The target is the chaperone NapD from Pseudomonadota.

Target sequence: MKIASLVLRAKPEHFAELSQTLGEIPGVEVHSRCADSGRLVVTVEDGDGYSTSDSILAVSLTQHVLVATLAYEYTDEGLAETPLMETA

Starting binder sequence: SNNDVEEEERKEKIIEIMIIFNEENGPPTIFTFEVRVSKKGNVDVTVLMFSDPKDKELVRKIMDFIKSLFKEDPNISPLEVAFEFVVFLQ

Modelled complex:
């Protein structure tokens, strides 16, 4: 149940096409657009029937996207000391 | 002072940052970093991947920038990090 946030750089003249194209990618929503700075904010949510990693990659490589910056956070709850599951 | 504060709820934050530059005439250039923000805002940045050895100077500048962001605001959100990179990468 994770959401990845991406900030995309693109020319404002392409925003309408980008919003449509990006919205067709599974798990992807376009949340804001700023023509003055040439930025779009996009999220990719975990879901069924698609690979979240594939959707993130598809967003990043979409035509007219100049730069994509992705940052997402997770806790070490899933990373810490799982060796406790050592088999007998 | 704030000695007995929320520092007791020490959750290590791990943030992955990926930056992709799309090139018209070649493959994309990709940088990936892992940031660990532990305890009282100790920040450890690891470069996980970069495409071209000649980008090493840029990688160092990016790592320093990441360290400064998290030291100034250990609770900075992933979205805010991405916005800060728009300014930095201009």
């Amino acid at each position: 149940m994770k959401i990845a946030s991406l900030v995309l750089r693109a020319k404002p003249e392409h925003f309408a096409e980008l919003s449509q194209t990006l919205g067709e990618i599974p798990g992807v929503e376009v949340h804001s657009r700023c023509a003055d700075s040439g930025r779009l904010v996009v999220t990719v949510e975990d879901g069924d029937g698609y690979s979240t990693s594939d959707s993130i990659l598809a967003v990043s490589l979409t035509q007219h996207v100049l730069v994509a910056t992705l940052a997402y956070e997770y806790t070490d709850e899933g990373l810490a000391e799982t060796p406790l599951m050592e088999t007998a | 002072s704030n000695n007995d504060v929320e520092e007791e709820e020490r959750k290590e934050k791990i943030i992955e940052i990926m930056i992709i530059f799309n090139e018209e005439n070649g493959p994309p250039t990709i940088f990936t970093f892992e940031v660990r923000v532990s305890k009282k805002g100790n920040v450890d940045v690891t470069v996980l991947m970069f495409s071209d050895p000649k980008d090493k100077e840029l990688v160092r500048k990016i790592m320093d920038f990441i360290k400064s962001l998290f030291k100034e605001d250990p609770n900075i959100s992933p979205l805010e990090v991405a916005f800060e990179f728009v300014v930095f990468l201009q």

All structures and binding outcomes here are computed predictions, and none has been measured.

## Trial 1: E12N

Status of E12N: predicted affinity retained from the starting design, which remains the incumbent, the best design so far. Binder position 12 lies in a loop and only grazes target T75 and D76 with either side chain, so its negative charge seems to matter little.

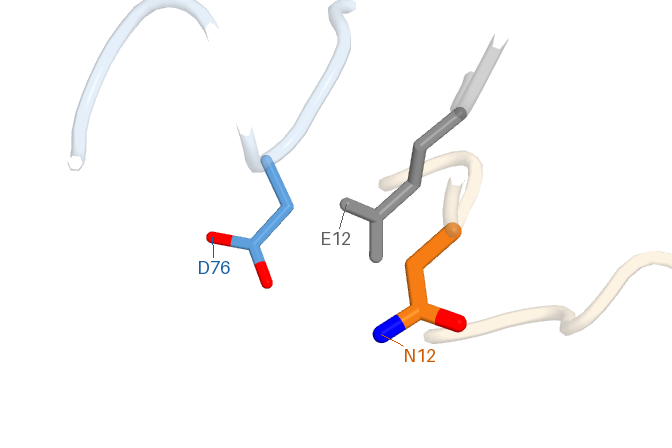
E12N near target D76, with the old side chain in gray, the new one in orange and the target in blue. The close-ups each come from a single predicted structure, whose polar contacts are dashed; the text counts only contacts that most of the models share.

## Trial 2: E12H+L79M

The E12H+L79M variant is predicted to bind about as strongly as the incumbent, which stays. In the binder's second helix, M79 rests against target S5 and V41 as leucine did. Target D76 gains a backbone hydrogen bond with binder H12 and a salt bridge with binder R36, yet these additions bring no clear predicted benefit.

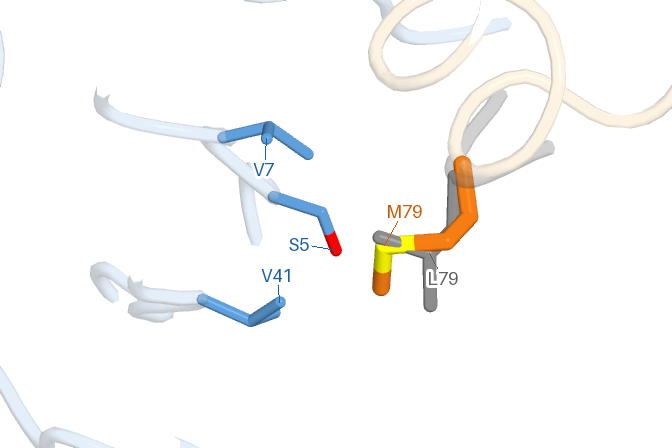
L79M with target S5, V7 and V41.

## Trial 3: E16I+I17M

Carrying E16I+I17M, the binder is little different in predicted affinity, and the incumbent stands. Both positions lie in its first strand. Position 16 keeps its hydrogen bond to target Y72, which joins backbone to backbone and needs no particular side chain. M17 settles against target A71, while binder V86 loses contact with target R9.

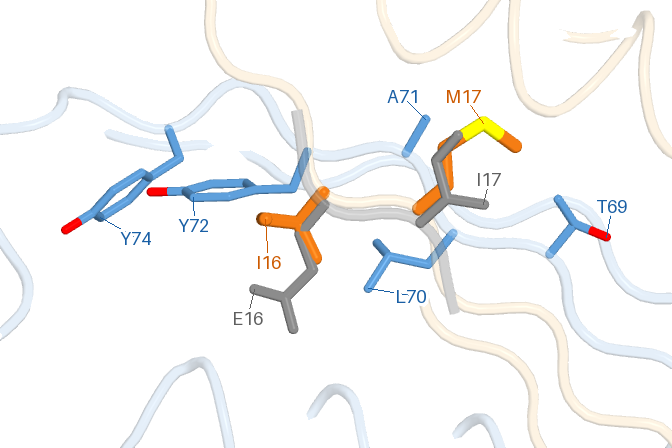
E16I+I17M with target T69, L70, A71, Y72 and Y74.

## Trial 4: I17D+F85S

Status of I17D+F85S: predicted affinity greatly diminished, so the pair is dropped. In the incumbent, I17 brushes target L70 and A71, and F85 in the second helix lies against target T69. The variant cannot be placed reliably on the target. Making both hydrophobic side chains polar may weaken the interface or the binder's fold, but neither change can be singled out.

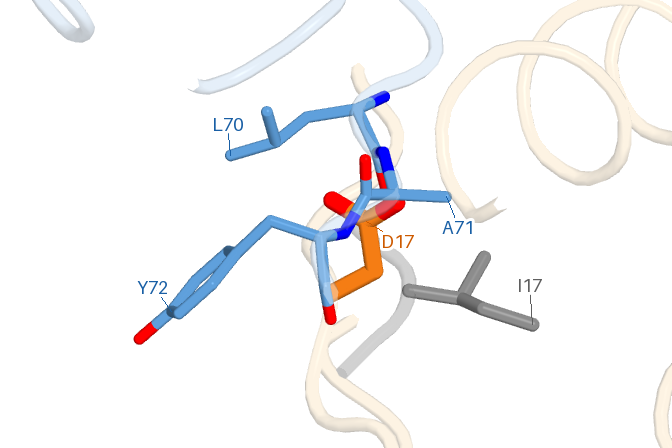
I17D laid onto the incumbent's pose, with target L70, A71 and Y72.

## Trial 5: K13R

The K13R variant is predicted to bind more strongly and becomes the incumbent. In the binder's first strand, lysine only leans on target E73, whereas arginine forms a salt bridge with it. Both are positive, so the likely advantage is the reach and hydrogen-bonding geometry of arginine's guanidinium group. Binder P78 loses its own contact with E73.

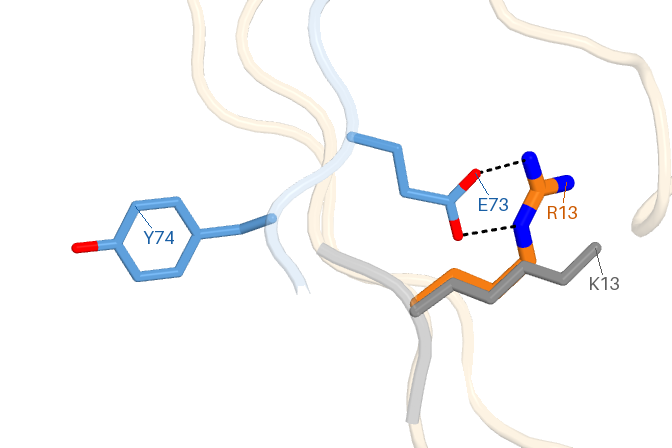
K13R with target E73 and Y74.

## Trial 6: I15Q

Carrying I15Q, the design is expected to be a weaker binder than the incumbent, and I15 stays. Isoleucine in this first-strand position contacts target E73, and glutamine touches Y72 as well, so lost contact is not the explanation. Isoleucine is hydrophobic and branched near the backbone, which may better support the strand.

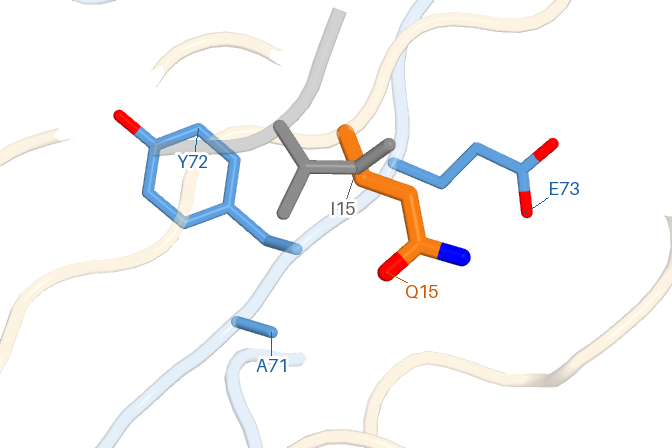
I15Q with target A71, Y72 and E73.

## Trial 7: N22D

Status of N22D: predicted affinity diminished versus the incumbent, which keeps N22. From the loop after the first strand, asparagine hydrogen-bonds to the backbone of target S60 and V65. Aspartate preserves the backbone pairing with target L66 but loses those side-chain bonds. The likely reason is that an amide can donate hydrogen bonds to backbone carbonyls and a carboxylate cannot.

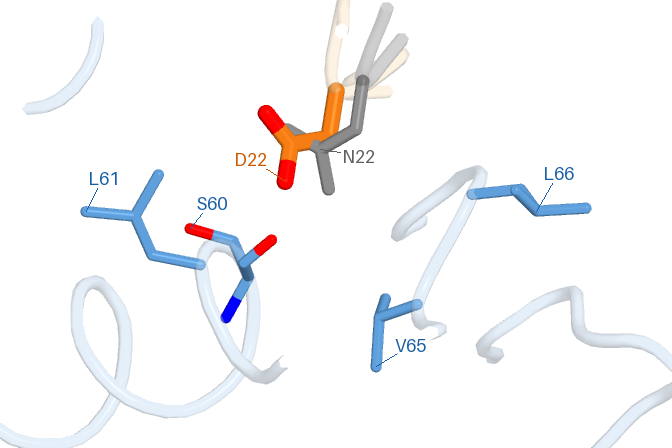
N22D with target S60, L61, V65 and L66.

## Trial 8: I15K

The I15K variant is predicted to bind far less strongly and is discarded. Binder I15 touches target E73, so a positive charge might look attractive, but no dependable model of the complex emerges. Together with I15Q, this suggests that a hydrophobic, strand-favoring residue matters more here than a possible charge pair.

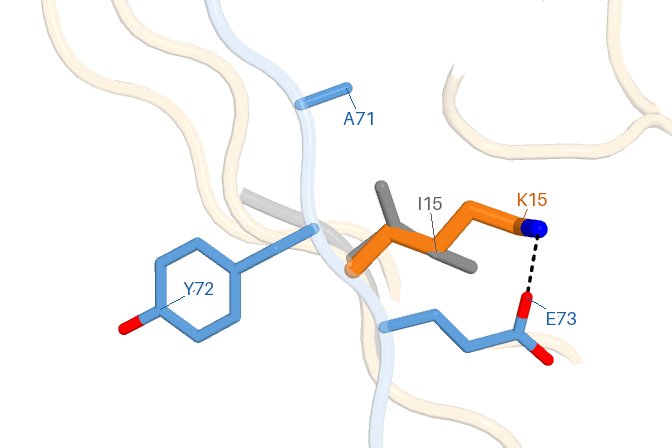
I15K with target A71, Y72 and E73.

## Trial 9: F21W+N22V

Carrying F21W+N22V, the design is modelled as a weaker binder, so the incumbent holds. Tryptophan only skims target V67, where phenylalanine sat closely, and valine cannot make asparagine's hydrogen bonds to target S60 and V65. Binder M18 and L79 also lose packing against target L70 and S5, respectively. The missing hydrogen bonds echo N22D, though the paired changes leave the cause uncertain.

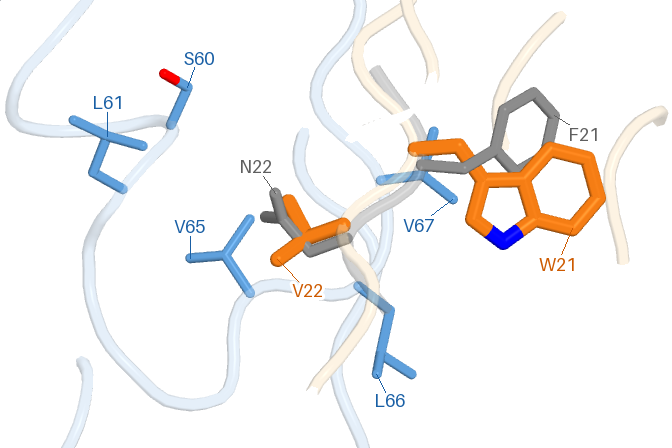
F21W+N22V with target S60, L61, V65, L66 and V67.

## Trial 10: R13Y+V87F

Status of R13Y+V87F: predicted affinity greatly diminished, and neither change is kept. The modelled complex is too uncertain to show new contacts. Tyrosine lacks the charge for the salt bridge to target E73, and phenylalanine adds bulk to the second helix where valine only grazed target R39. Either or both could be responsible.

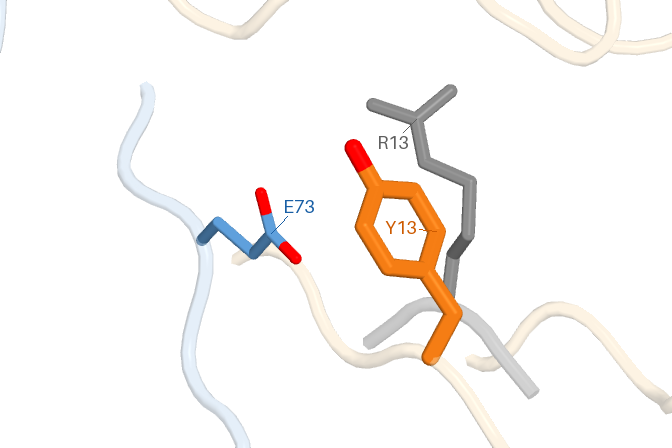
R13Y with target E73.

## Trial 11: R13P+M18Q

The R13P+M18Q variant is predicted to bind less strongly and is set aside. Proline still touches target E73 but forms no salt bridge. Further along the strand, Q18 keeps methionine's backbone hydrogen bond and packing with target L70. The lost charge pair is a plausible cause, although a cost from the more polar glutamine cannot be excluded.

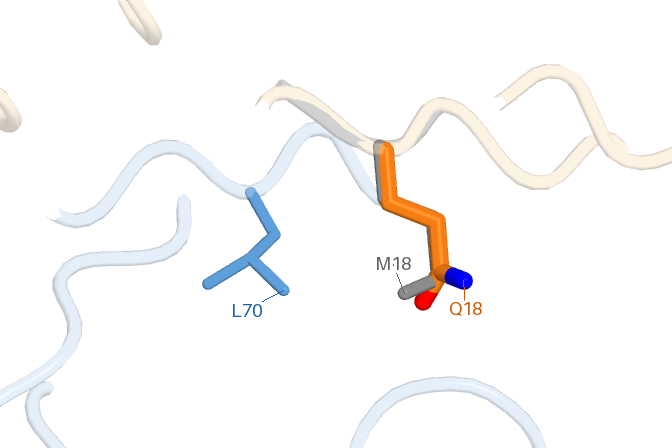
M18Q with target L70.

## Trial 12: A82G

Carrying A82G, the binder is expected to hold the target about as well as the incumbent, which remains. Without alanine's methyl group, this second-helix position hardly reaches target V7 and T69, and binder M18 also loses its packing against target L70. Both losses appear tolerable.

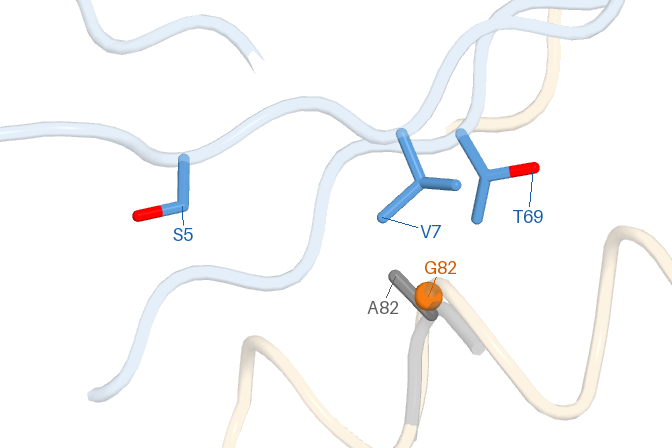
A82G with target S5, V7 and T69.

## Trial 13: R13I+F21Y

Status of R13I+F21Y: predicted affinity greatly diminished, leaving the incumbent in place. No trustworthy binding arrangement is found. Isoleucine cannot form a salt bridge with target E73, and tyrosine adds a hydroxyl to the ring that meets target V67. Every variant that gives up R13 has fared worse, but each carries a second change, so the salt bridge alone may not explain so large a drop.

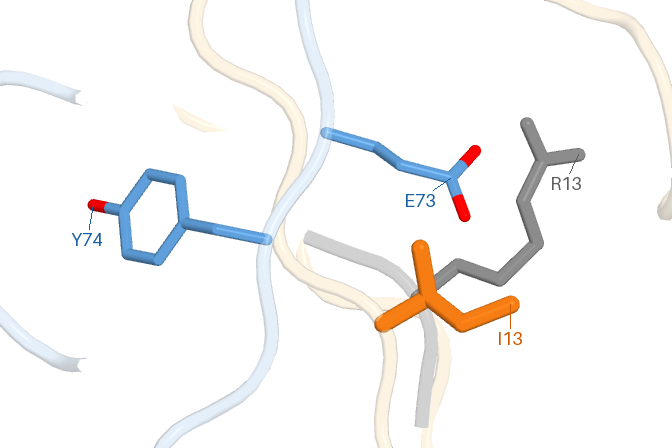
R13I with target E73 and Y74.

## Trial 14: I14H

The I14H variant is predicted to bind about as strongly as the incumbent and is not adopted. Histidine keeps isoleucine's backbone hydrogen bond and packing with target Y74, although binder M18 loses its packing against target L70. Position 14 seems more tolerant of polarity than its neighbor 15, perhaps because adjacent side chains in a strand face opposite ways.

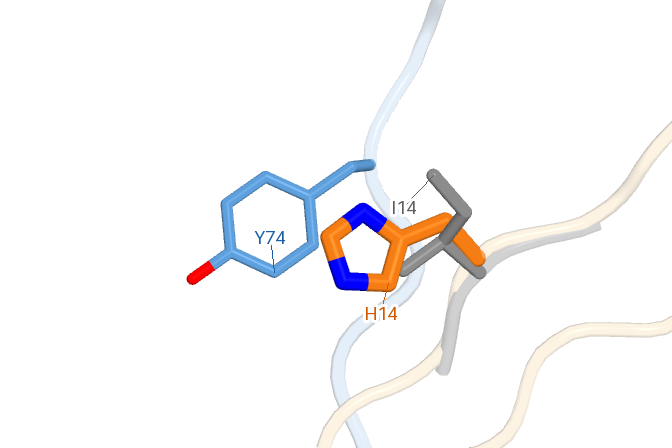
I14H with target Y74.

## Trial 15: F21K+F83M

Carrying F21K+F83M, the design is modelled as a stronger binder and takes over as incumbent. In the second helix, F83 lay against target V7 and V41. M83 keeps V7 and engages target R39 through packing and a hydrogen bond from its own backbone, so the flexible methionine may fit better. Meanwhile, K21 only brushes target L66 and V67, and binder M18 and L79 lose packing against target L70 and S5. The ring at 21 appears dispensable here, but neither change can take sole credit.

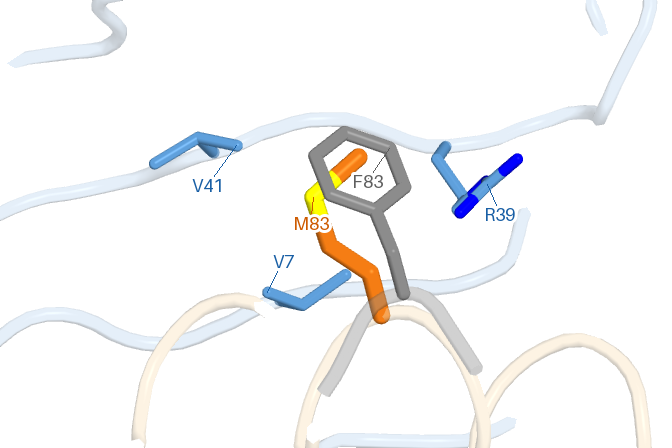
F83M with target V7, R39 and V41.

## Trial 16: F85L

Status of F85L: predicted affinity improved, making this the new incumbent. Leucine sits against target T69 just as phenylalanine did, so the contacts do not explain the gain. A smaller hydrophobic side chain that favors helices may simply fit more comfortably.

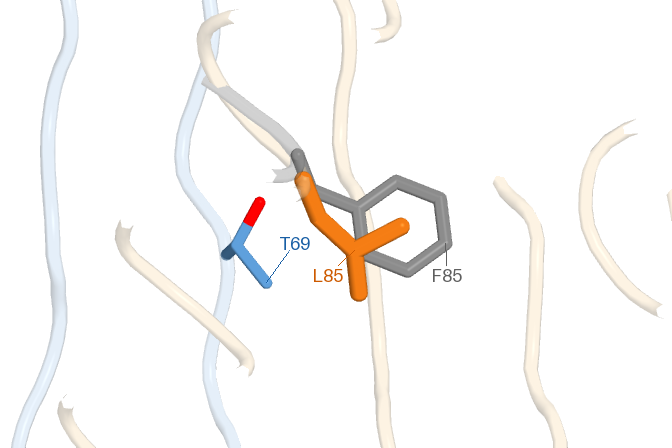
F85L with target T69.

## Trial 17: T29K+K54D

The T29K+K54D variant is predicted to bind more strongly, and both changes are kept. Binder position 29, in the second strand, and position 54, in a loop, make no lasting contact with the target before or after. Elsewhere, binder L89 comes to rest against target V67. The effect may be indirect, through the binder's fold or charge distribution, and cannot be assigned to either change.

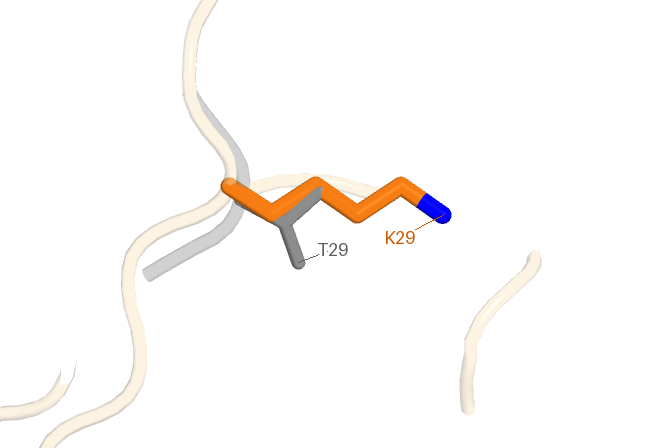
T29K, with no target residue close enough to be drawn.

## The resulting design

The best design overall carries K13R+F21K+T29K+K54D+F83M+F85L. It is predicted to bind far more strongly than the starting design, and its interface is modelled with confidence.

Final binder sequence: SNNDVEEEERKERIIEIMIIKNEENGPPKIFTFEVRVSKKGNVDVTVLMFSDPDDKELVRKIMDFIKSLFKEDPNISPLEVAMELVVFLQ

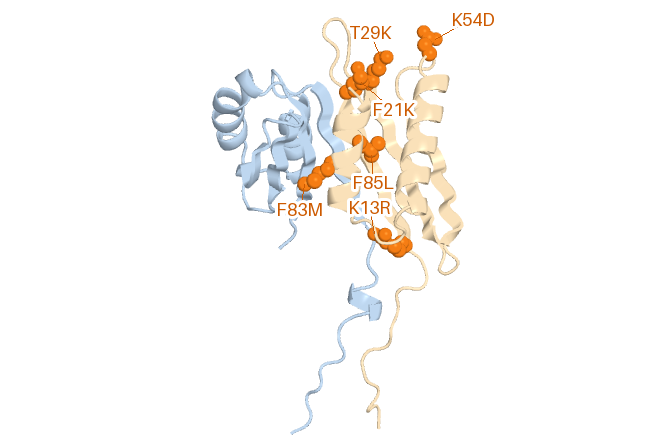
The whole final complex, with the target in pale blue, the binder in pale orange and the side chains that differ from the start as orange spheres.

## What NapD wants from a binder

The predictions favor a binder strand that pairs with the target backbone, joining binder positions 14, 16, 18 and 20 to target Y74, Y72, L70 and A68. Positions 14 and 16 tolerate the other side chains tried. The clearer preferences are arginine at 13 for a salt bridge with target E73, hydrophobic isoleucine at 15, and asparagine at 22 to donate hydrogen bonds to the backbone of target S60 and V65.

They also favor a helix that lays modestly sized hydrophobic side chains across the target's sheet. Binder A82, M83, L85, V86 and L89 together cover target V7, R9, R39, V67 and T69. Leucine is preferred to phenylalanine at 85, whereas M83 is supported only together with K21, and K29 only together with D54.

The predictions argue against glutamine or lysine at binder position 15, losing the amide at 22, and giving up the charge at 13, though that last change is seen only in pairs. They also disfavor making positions 17 and 85 polar together.